User: The antibody Fv here covers a mostly helical face of its target, the putative damage-inducible protein DinB from Aquimarina: one helix near the start of the chain, a later helix, and short loops beside them.
Target sequence: MNIKDSIKKYDEVFEGEPWFGISMLKSLEHIPILFWDKKPNKVSHSISELVYHLIDWRGFVIEKLKGNKAFDIELNSEKDWRKDVSIQNEKEKKKILEELIETQNIICELLLAKPNSWLNEQVAGRQYRNEYMISGVIQHDIYHLGQINMVYSQLK
Starting heavy and light chains: VH: QVQLVQSGAEVRKPGASVTVSCKTSGYKFNTGNIVWVRQAPGQGLEWMGVINSGNGETYFAQKFKGRVTLTRDTSTSTVFMELSSLRSDDTAIYYCARGVNVGGGVPGPGILAFWGQGTLVTVSS VL: DIVMTQSPLSLPVTPGEAASISCRSSQSLLNEDDIDYLDWYLQKPGQSPQLLIYLEEIRFTGVPHRFSGSGSGTEFTLKISRVEAEDVGVYYCMQSLEGPTFGQGTKVEIK

Computed backbone of the complex, before any changes:
């Protein structure tokens, strides 16, 4: 998988027509705001929490694309899962979707600048290759898109 | 959101010079190229030159070498295009665009993902 | 300089029909990594150009899926599967391999 193919895959999952169904952005736009802060049970994440989580892990990828060796997100910390998130109206929903779109644009722009050989290099400050991280962020979107759609199905 | 805002329309006589500014926002100014493209009335797009906003290096279309100067002011995130020795056939809309870098090793300025609104320069005798 | 040649130069269309625009370069735009440095722009009436397709086939963010690019080397095609009224304007191909050069433009208009 080269840089061009990575960008194509990421775009298809994010706003295109992925093989498995509806893209991330189309799914989020479809879900009415009144469901975004609700949880189907006390141990589940809300859609709002999942969206912030996606943004923050996309932020991790952005910092590693920039070569930031020291940047990290500790699992199960507040950097991993923000506490007390709320998205209460259509204006706030539009704003957070614009933030998510901005992370897509930045990731694709930074990837576009990389030679294909960069995929075989180690991620700055990590013991795995950039190809693994890029495949991982695409997989992470798909994983949480499934959760977002399940949460919505349980609440509607 | 990336924005490029250009200075207003200019009128000049043949032999004069003109400077068009391009102020950028919504991205790290030092990470890309600013590309200048013009469009004469009823004509297609014609690139003029490129400035790397990070290091200030420039290169130009052969047609414009010697007449076009590109400079930058990093404190205001602004690029300036000066076209000298104006002729009536320099009448055109002048655009700035942000070139997004594409794969290391190619000499091109990248893809022109974001464009300014255009600046009409009229050269009349 | 790499010369970009478009055809047709004028393309009247009926809304809902498909449209196809060809672009030919004077030399291969394919680099050693098998990437074609060919981009497509649309300039709607009274507007600045906007990016549609880059690296031959990748849609820029927000571009409708009715737009697609294909081709390789020296021959490229932009297709619009179902033309809409908002698609009118002038379409340009551009090579981004070196100092950029544009095709002459293809004016798409409703007939």
């Amino acid at each position: 998988m080269n840089i061009k193919d990575s960008i194509k895959k990421y775009d298809e999952v994010f706003e295109g027509e992925p093989w498995f169904g509806i893209s991330m952005l189309k799914s989020l736009e479809h879900i009415p705001i009144l469901f975004w802060d609700k949880k189907p049970n006390k141990v589940s994440h809300s859609i709002s929490e999942l969206v912030y989580h996606l943004i923050d892990w996309r932020g991790f990828v952005i910092e590693k694309l920039k070569g930031n060796k020291a940047f990290d997100i500790e699992l199960n910390s507040e950097k991993d899962w923000r506490k007390d998130v709320s998205i209460q109206n259509e204006k706030e929903k539009k704003k957070i979707l614009e933030e998510l779109i901005e992370t897509q644009n930045i990731i694709c722009e930074l990837l576009l600048a990389k030679p294909n050989s960069w995929l075989n290099e180690q991620v700055a400050g990590r013991q795995y290759r950039n190809e693994y991280m890029i495949s991982g962020v695409i997989q992470h979107d798909i994983y949480h898109l499934g959760q977002i759609n399940m949460v919505y199905s349980q609440l509607k | 959101q990336v924005q490029l805002v250009q200075s207003g329309a200019e009128v000049r006589k043949p032999g004069a010079s003109v400077t068009v500014s391009c102020k950028t926002s919504g991205y790290k100014f030092n990470t890309g190229n600013i590309v200048w493209v013009r469009q004469a009335p009823g004509q297609g797009l014609e690139w003029m030159g490129v400035i790397n906003s990070g290091n200030g290096e420039t290169y130009f279309a052969q047609k414009f070498k010697g007449r076009v100067t590109l400079t930058r002011d990093t404190s205001t995130s602004t690029v300036f295009m000066e076209l000298s020795s104006l002729r009536s056939d320099d009448t055109a809309i002048y655009y700035c665009a942000r070139g997004v870098n594409v794969g290391g090793g190619v000499p091109g300025p990248g893809i022109l993902a974001f464009w300014g609104q255009g600046t009409l320069v009229t050269v009349s005798s | 300089d790499i010369v970009m040649t478009q055809s047709p130069l004028s393309l009247p269309v009926t809304p809902g029909e498909a449209a196809s625009i060809s672009c030919r370069s004077s030399q291969s735009l394919l680099n050693e990594d098998d990437i074609d440095y060919l981009d497509w722009y649309l300039q709607k009436p009274g507007q600045s150009p906007q990016l549609l397709i880059y690296l031959e086939e990748i849609r820029f963010t927000g571009v409708p899926h009715r737009f697609s690019g294909s081709g390789s080397g020296t021959e490229f095609t932009l297709k619009i599967s179902r033309v809409e009224a908002e698609d009118v304007g002038v379409y340009y191909c551009m090579q981004s391999l070196e100092g950029p050069t544009f095709g002459q433009g293809t004016k798409v208009e409703i007939k």
What holds the two together before any mutation?

Advisor: Residues are numbered sequentially along each chain. The heavy chain works mainly through CDR-H3, on the target's later helix. Heavy R98 forms a salt bridge with the target's E109, heavy V100 lies against E109, and heavy V102 and I111 rest on the target's L112. Heavy G103 pairs with L112, backbone to backbone.

The light chain reaches the first helix, mostly through CDR-L2. Light E56 and E57 form salt bridges with the target's lysines, E56 with K4 and E57 with both K4 and K8. Light I58 covers K4, I7 and K8. Light L55 hydrogen-bonds to K4 through its own backbone, while its side chain packs against L112. Light T61 hydrogen-bonds to the target's N105.

So the target offers a basic patch, an acidic spot and a greasy ridge close together. The structures are modelled, and each change in binding is likewise a prediction, not a measurement.

User: Take heavy V100K first. It puts a long, positively charged side chain in the middle of CDR-H3, in place of a small greasy one.

Advisor: Predicted affinity decreases sharply, so the starting design remains the reference. Heavy V100 packs against the target's E109, but K100 has no reliably placed contact. Opposite charges might have been expected to attract here, yet the model shows no such gain. A likely reason is that this spot suits a compact, nonpolar side chain better than a long, charged one.

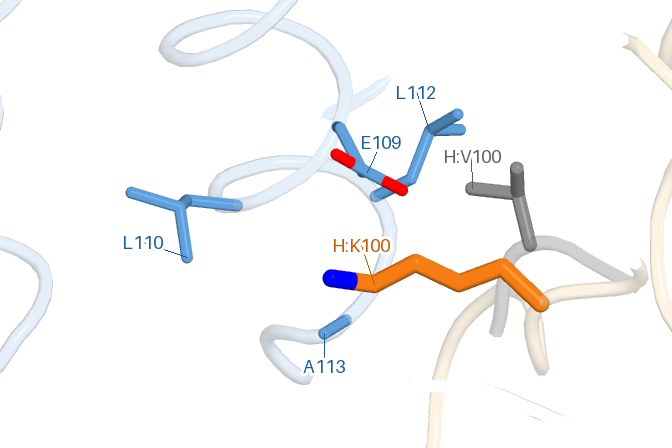
Heavy V100K in close-up, with the old side chain in gray, the new one in orange and target residues E109, L110, L112 and A113 in blue. Dashes in these pictures mark polar contacts in a single prediction; some don't hold up in repeat predictions, and the text doesn't count them.

User: What about light L55M, in CDR-L2? Both side chains are nonpolar, but methionine is longer and more flexible.

Advisor: It is a poorer predicted binder than the reference, which stays unchanged. Light L55 bonds to the target's K4 through its backbone and rests its side chain on L112. With M55, neither contact is modelled with confidence. Since both residues are nonpolar, the difference probably lies in shape and flexibility.

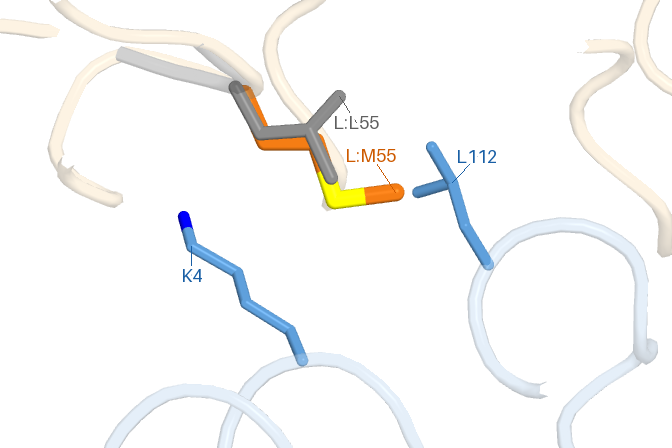
Light L55M in close-up, with target residues K4 and L112.

User: Next is heavy G103N, in CDR-H3. Glycine has no side chain, so asparagine adds a small polar one.

Advisor: Computed binding goes up, and this design becomes the reference. The backbone pairing between heavy residue 103 and the target's L112 is kept. N103 also packs against the target's A113, K114 and P115, where the helix gives way to a loop. The gain plausibly comes from the added side chain covering a surface that glycine leaves bare.

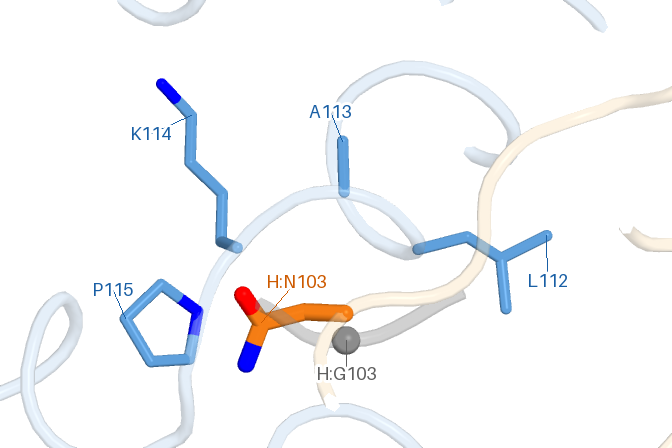
Heavy G103N in close-up, with target residues L112, A113, K114 and P115.

User: Now three light-chain mutations together, L55Q, I58Q and T61N, all in CDR-L2. Two swap greasy side chains for polar ones, and the third exchanges one polar residue for another.

Advisor: This triple is expected to be a much weaker binder, and the reference holds. Before the change, light L55 has its backbone bond to the target's K4, I58 covers K4, I7 and K8, and T61 bonds to N105. None of the three replacements has a dependable contact in the model. Losing greasy surface may contribute, but this design cannot say which mutation does the damage.

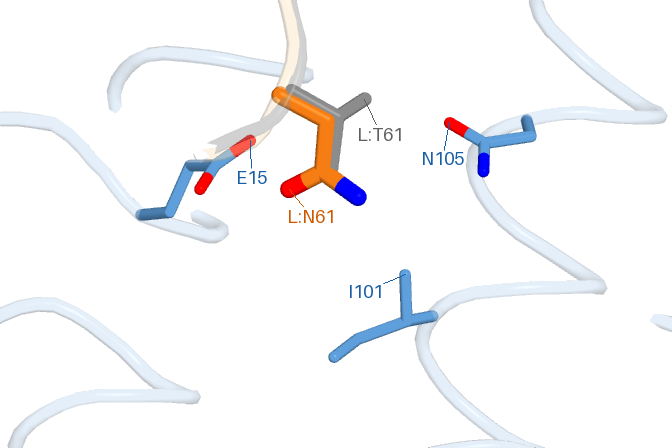
Light T61N from the triple mutant, laid onto the earlier design's pose, with target residues E15, I101 and N105.

User: Then try light L55Q by itself.

Advisor: It underperforms the reference in silico by a wide margin, so nothing is carried forward. The backbone bond from light L55 to the target's K4 is no longer seen with confidence, and Q55 gains nothing clear in return. This mutation alone is therefore enough for a large predicted loss, though the triple may have had other faults too. Glutamine's polarity is a reasonable suspect, as the target's greasy L112 is close by.

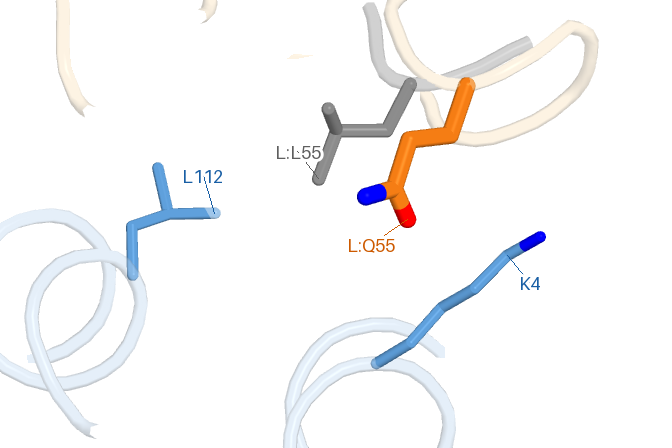
Light L55Q in close-up, with target residues K4 and L112.

User: Another light-chain set: Y54F, L55M and E57T. It removes a hydroxyl, brings methionine back to position 55 and replaces an acid with a small neutral residue.

Advisor: Predicted affinity drops heavily, and the reference stays. Light Y54 packs on the target's L112, L55 bonds to K4, and E57 both packs on K4 and K8 and forms salt bridges with them. All of these become uncertain in the variant. Losing a negative charge beside two lysines could well hurt, and L55M already looked unfavorable alone in the earlier reference. Still, the three effects cannot be separated here.

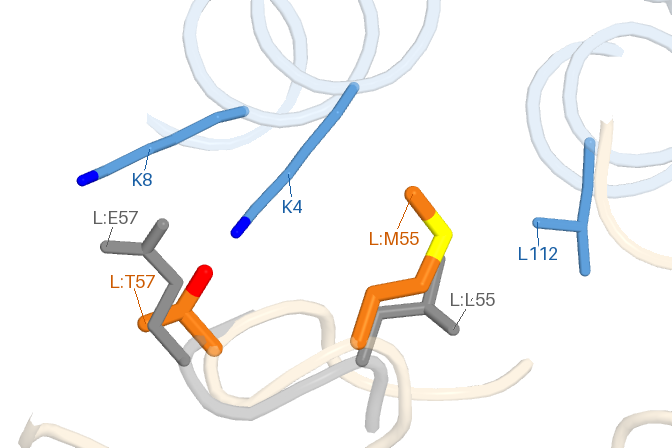
Light E57T and L55M in close-up, with target residues K4, K8 and L112.

User: Moving to CDR-L1, consider light D33G, which removes the whole acidic side chain.

Advisor: This is a far poorer predicted binder, and the reference is kept. The contacts offer little explanation: light D33 only grazes the target's N116, and G33 has no contact that can be trusted. Glycine removes the charge and also makes the loop more flexible, so either could matter.

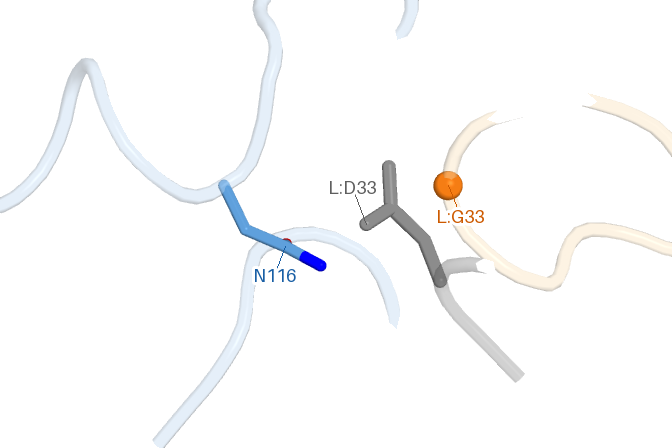
Light D33G in close-up, with target residue N116.

User: Back in CDR-L2, what does light L55Y do? It exchanges leucine for a large aromatic residue with a hydroxyl.

Advisor: Computed binding goes down by a large amount, leaving the reference in place. Light L55's backbone bond to the target's K4 is again lost from the confident picture, and Y55 shows no firm replacement. Tyrosine is probably too bulky for this position. Methionine, glutamine and tyrosine differ in size and polarity, yet each scores below leucine when tested alone.

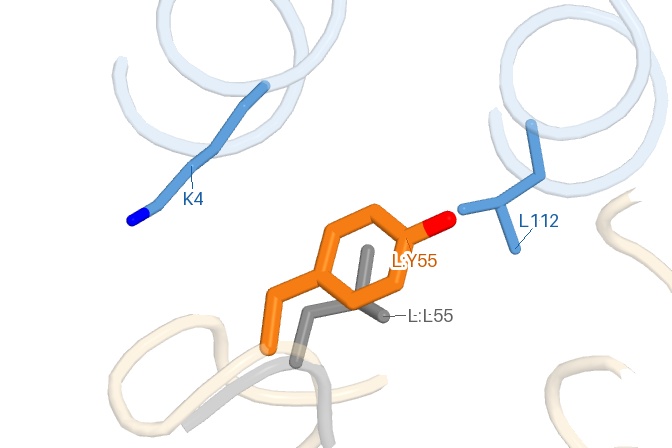
Light L55Y in close-up, with target residues K4 and L112.

User: And light D33Q? It keeps a polar side chain in CDR-L1 but drops the negative charge.

Advisor: It is expected to be a weaker binder than the reference, which does not change. Here the contacts explain nothing: both D33 and Q33 make only slight contact with the target's N116. The lost negative charge is one possible reason, and it would fit D33G as well.

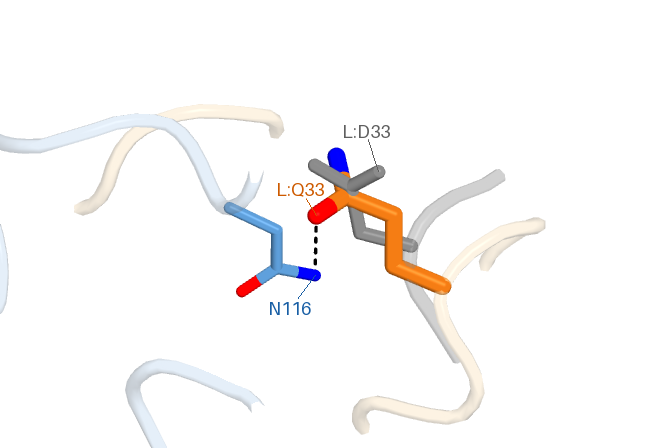
Light D33Q in close-up, with target residue N116.

User: Heavy R98Y comes next, at the start of CDR-H3. It gives up a positive charge for an aromatic ring with a hydroxyl.

Advisor: The design outperforms the reference in silico and takes its place. Heavy R98's salt bridge with the target's E109 gives way to a hydrogen bond and packing on the same residue. Elsewhere, heavy Y27 and F29 in CDR-H1 now pack on the target's I106, while heavy I111 loses its contact with L112. Tyrosine can pair polar contact with aromatic packing, which may outweigh the lost charge attraction.

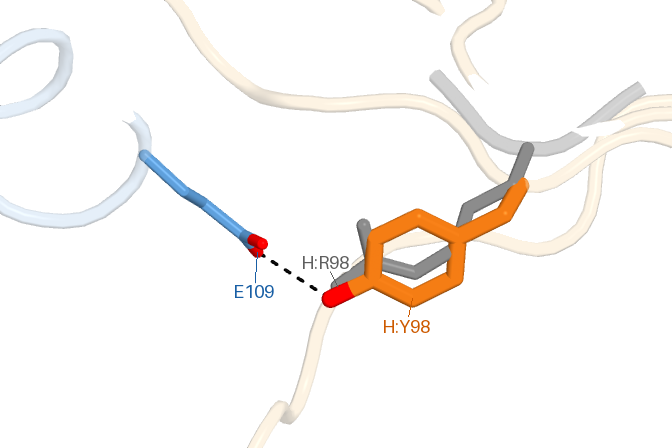
Heavy R98Y in close-up, with target residue E109.

User: Light D33E keeps the acid in CDR-L1 and lengthens it by one carbon. Does that matter?

Advisor: Predicted affinity is about the same, so the reference keeps D33. The longer E33 side chain hydrogen-bonds to the backbone of the target's N116 and packs on that residue, which D33 only grazes. The added contact brings no clear predicted benefit. One plain reading is that keeping the negative charge matters more here than the extra reach.

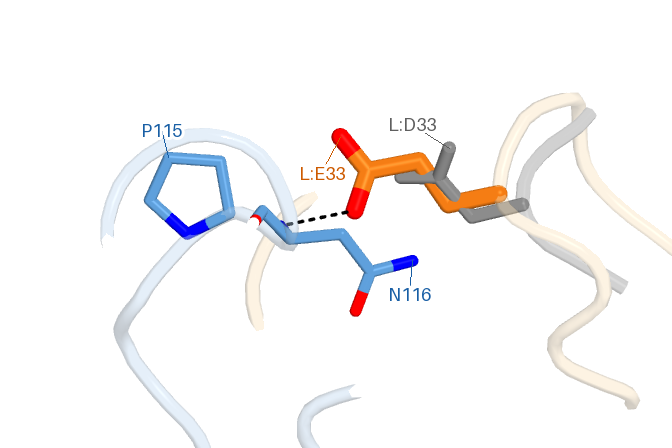
Light D33E in close-up, with target residues P115 and N116.

User: Now combine light D33E with two CDR-H3 mutations, heavy N101V and heavy A113F. The heavy pair makes one polar position greasy and puts a large aromatic ring where alanine was.

Advisor: This combination is a better predicted binder and becomes the reference. Heavy F113 packs on the target's L112, where A113 had no steady contact. Light E33 packs on N116. Heavy V101, like N101 before it, makes only slight contact with the target's L112 and A113, and heavy F29 loses its packing on I106. Because D33E alone made little difference, the gain probably needs at least one heavy-chain mutation. The new aromatic contact is a candidate, but this design does not isolate it.

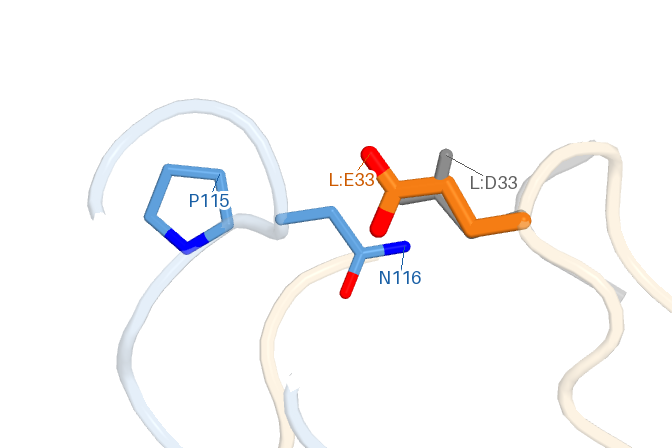
Light D33E within the triple mutant, in close-up with target residues P115 and N116.

User: With those changes in place, what does heavy Y98R do? It restores the original arginine.

Advisor: Computed binding goes down, and the reference keeps tyrosine. Y98's hydrogen bond and packing on the target's E109 are replaced by a salt bridge. Tyrosine is thus favored over arginine in both backgrounds, so a charge pair alone does not seem to make up for the aromatic contact.

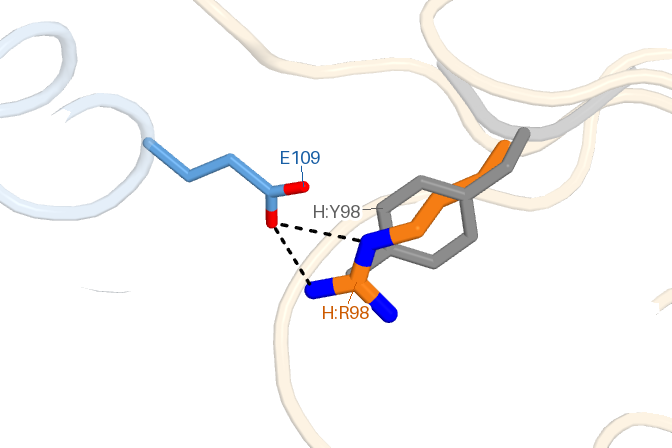
Heavy Y98R in close-up, with target residue E109.

User: What about heavy G32Y in CDR-H1, which takes the smallest residue to one of the largest?

Advisor: It is a poorer predicted binder, so the reference remains. Neither G32 nor Y32 has a steady contact with the target. Heavy F29 does gain packing on the target's K66, but that comes with no predicted benefit. The contacts leave the loss unexplained; the sheer size of tyrosine may disturb the loop.

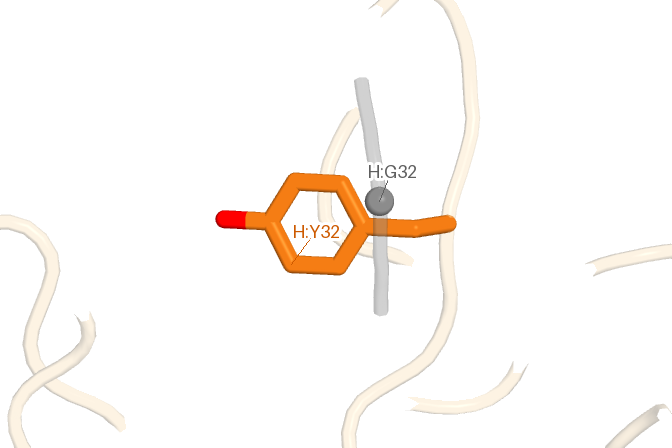
Heavy G32Y in close-up, with no target residue near enough to be drawn.

User: Then heavy F114G, near the end of CDR-H3, which strips away an aromatic side chain.

Advisor: Predicted affinity decreases, and F114 stays in the reference. Heavy F114 only brushes the target's N105, and G114 has no steady contact at all. In CDR-H1, F29 gains packing on the target's K66 and I106, while Y27 loses its own on I106. So slight a direct contact hardly accounts for the result. Glycine's lack of bulk and greater flexibility may leave the loop less well supported.

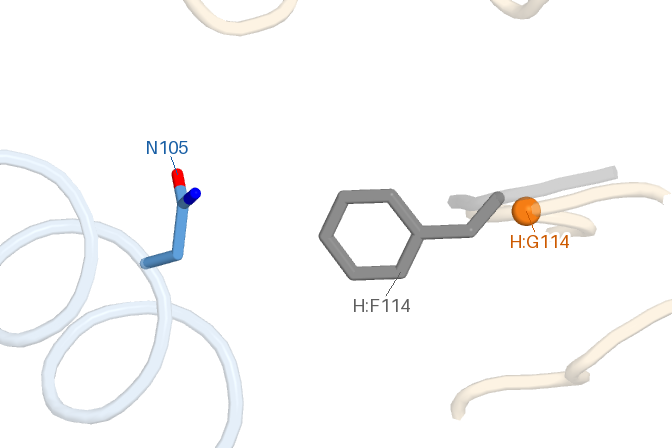
Heavy F114G in close-up, with target residue N105.

User: Light I58D puts an acid in CDR-L2, close to the target's lysines. How does it fare?

Advisor: It is expected to be a much weaker binder, and the reference is unchanged. Light I58 packs across the target's K4, I7 and K8, and D58 keeps none of this with any confidence. The nearby lysines might seem to invite an acid, but light E56 and E57 already pair with them. Aspartate also gives up the greasy surface that suits I7, which is the likelier problem.

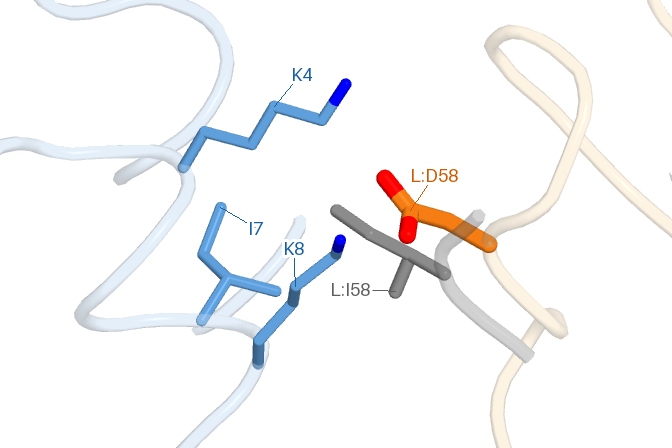
Light I58D in close-up, with target residues K4, I7 and K8.

User: And heavy F113L, which keeps a greasy side chain in CDR-H3 but loses the ring?

Advisor: It underperforms the reference in silico, so F113 is retained. Heavy F113 packs on the target's L112, whereas L113 only skims E109. Heavy F29 regains packing on I106, without rescuing the prediction. The larger aromatic surface probably suits L112 better, which supports a useful role for F113 within the earlier combination.

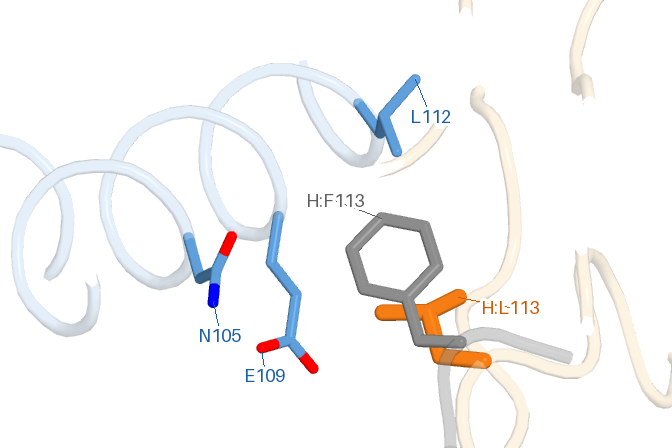
Heavy F113L in close-up, with target residues N105, E109 and L112.

User: Which design stands as the best, and what has changed since the start?

Advisor: It is the reference carrying heavy R98Y, N101V, G103N and A113F with light D33E. It is predicted to bind far better than the starting design, though its interface is modelled with only moderate confidence.
Final heavy and light chains: VH: QVQLVQSGAEVRKPGASVTVSCKTSGYKFNTGNIVWVRQAPGQGLEWMGVINSGNGETYFAQKFKGRVTLTRDTSTSTVFMELSSLRSDDTAIYYCAYGVVVNGGVPGPGILFFWGQGTLVTVSS VL: DIVMTQSPLSLPVTPGEAASISCRSSQSLLNEEDIDYLDWYLQKPGQSPQLLIYLEEIRFTGVPHRFSGSGSGTEFTLKISRVEAEDVGVYYCMQSLEGPTFGQGTKVEIK

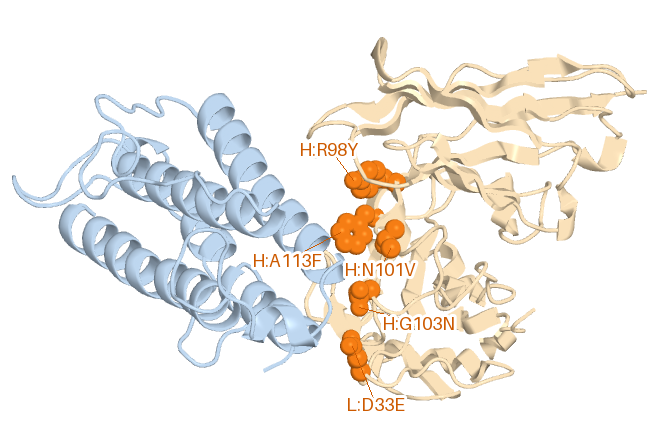
The whole final complex, with the target in pale blue, the binder in pale orange and the side chains that differ from the start as orange spheres.

User: So what does this target want from a binder?

Advisor: The predictions favor a greasy and aromatic CDR-H3 over the later helix, and a CDR-L2 that brings both acids and nonpolar side chains to the first.

On the heavy chain, position 98 favors tyrosine over arginine beside the target's E109. Position 100 favors a compact, nonpolar valine over lysine. At 103, asparagine adds useful cover over A113, K114 and P115. Position 113 favors phenylalanine over leucine against L112. F114 and G32 are also best left alone, although their contacts do not show why. N101V was never tested separately, so its share is unknown.

On the light chain, leucine at 55 is the clearest requirement, since methionine, glutamine and tyrosine are all predicted to be worse. Position 58 needs a greasy side chain over K4, I7 and K8, and an acid there is strongly disfavored. Light E56 and E57 suit the lysines by charge, but E57T was tried only alongside other mutations, as were Y54F and T61N, so their separate effects remain open. Position 33 favors an acid: aspartate and glutamate come out about equal, while glutamine and glycine fall behind.

What to avoid is polar or charged replacement of the greasy contacts at light 55 and 58 and heavy 100. Nor should a new contact be taken as a gain in itself: several variants pick one up and are still predicted to bind no better.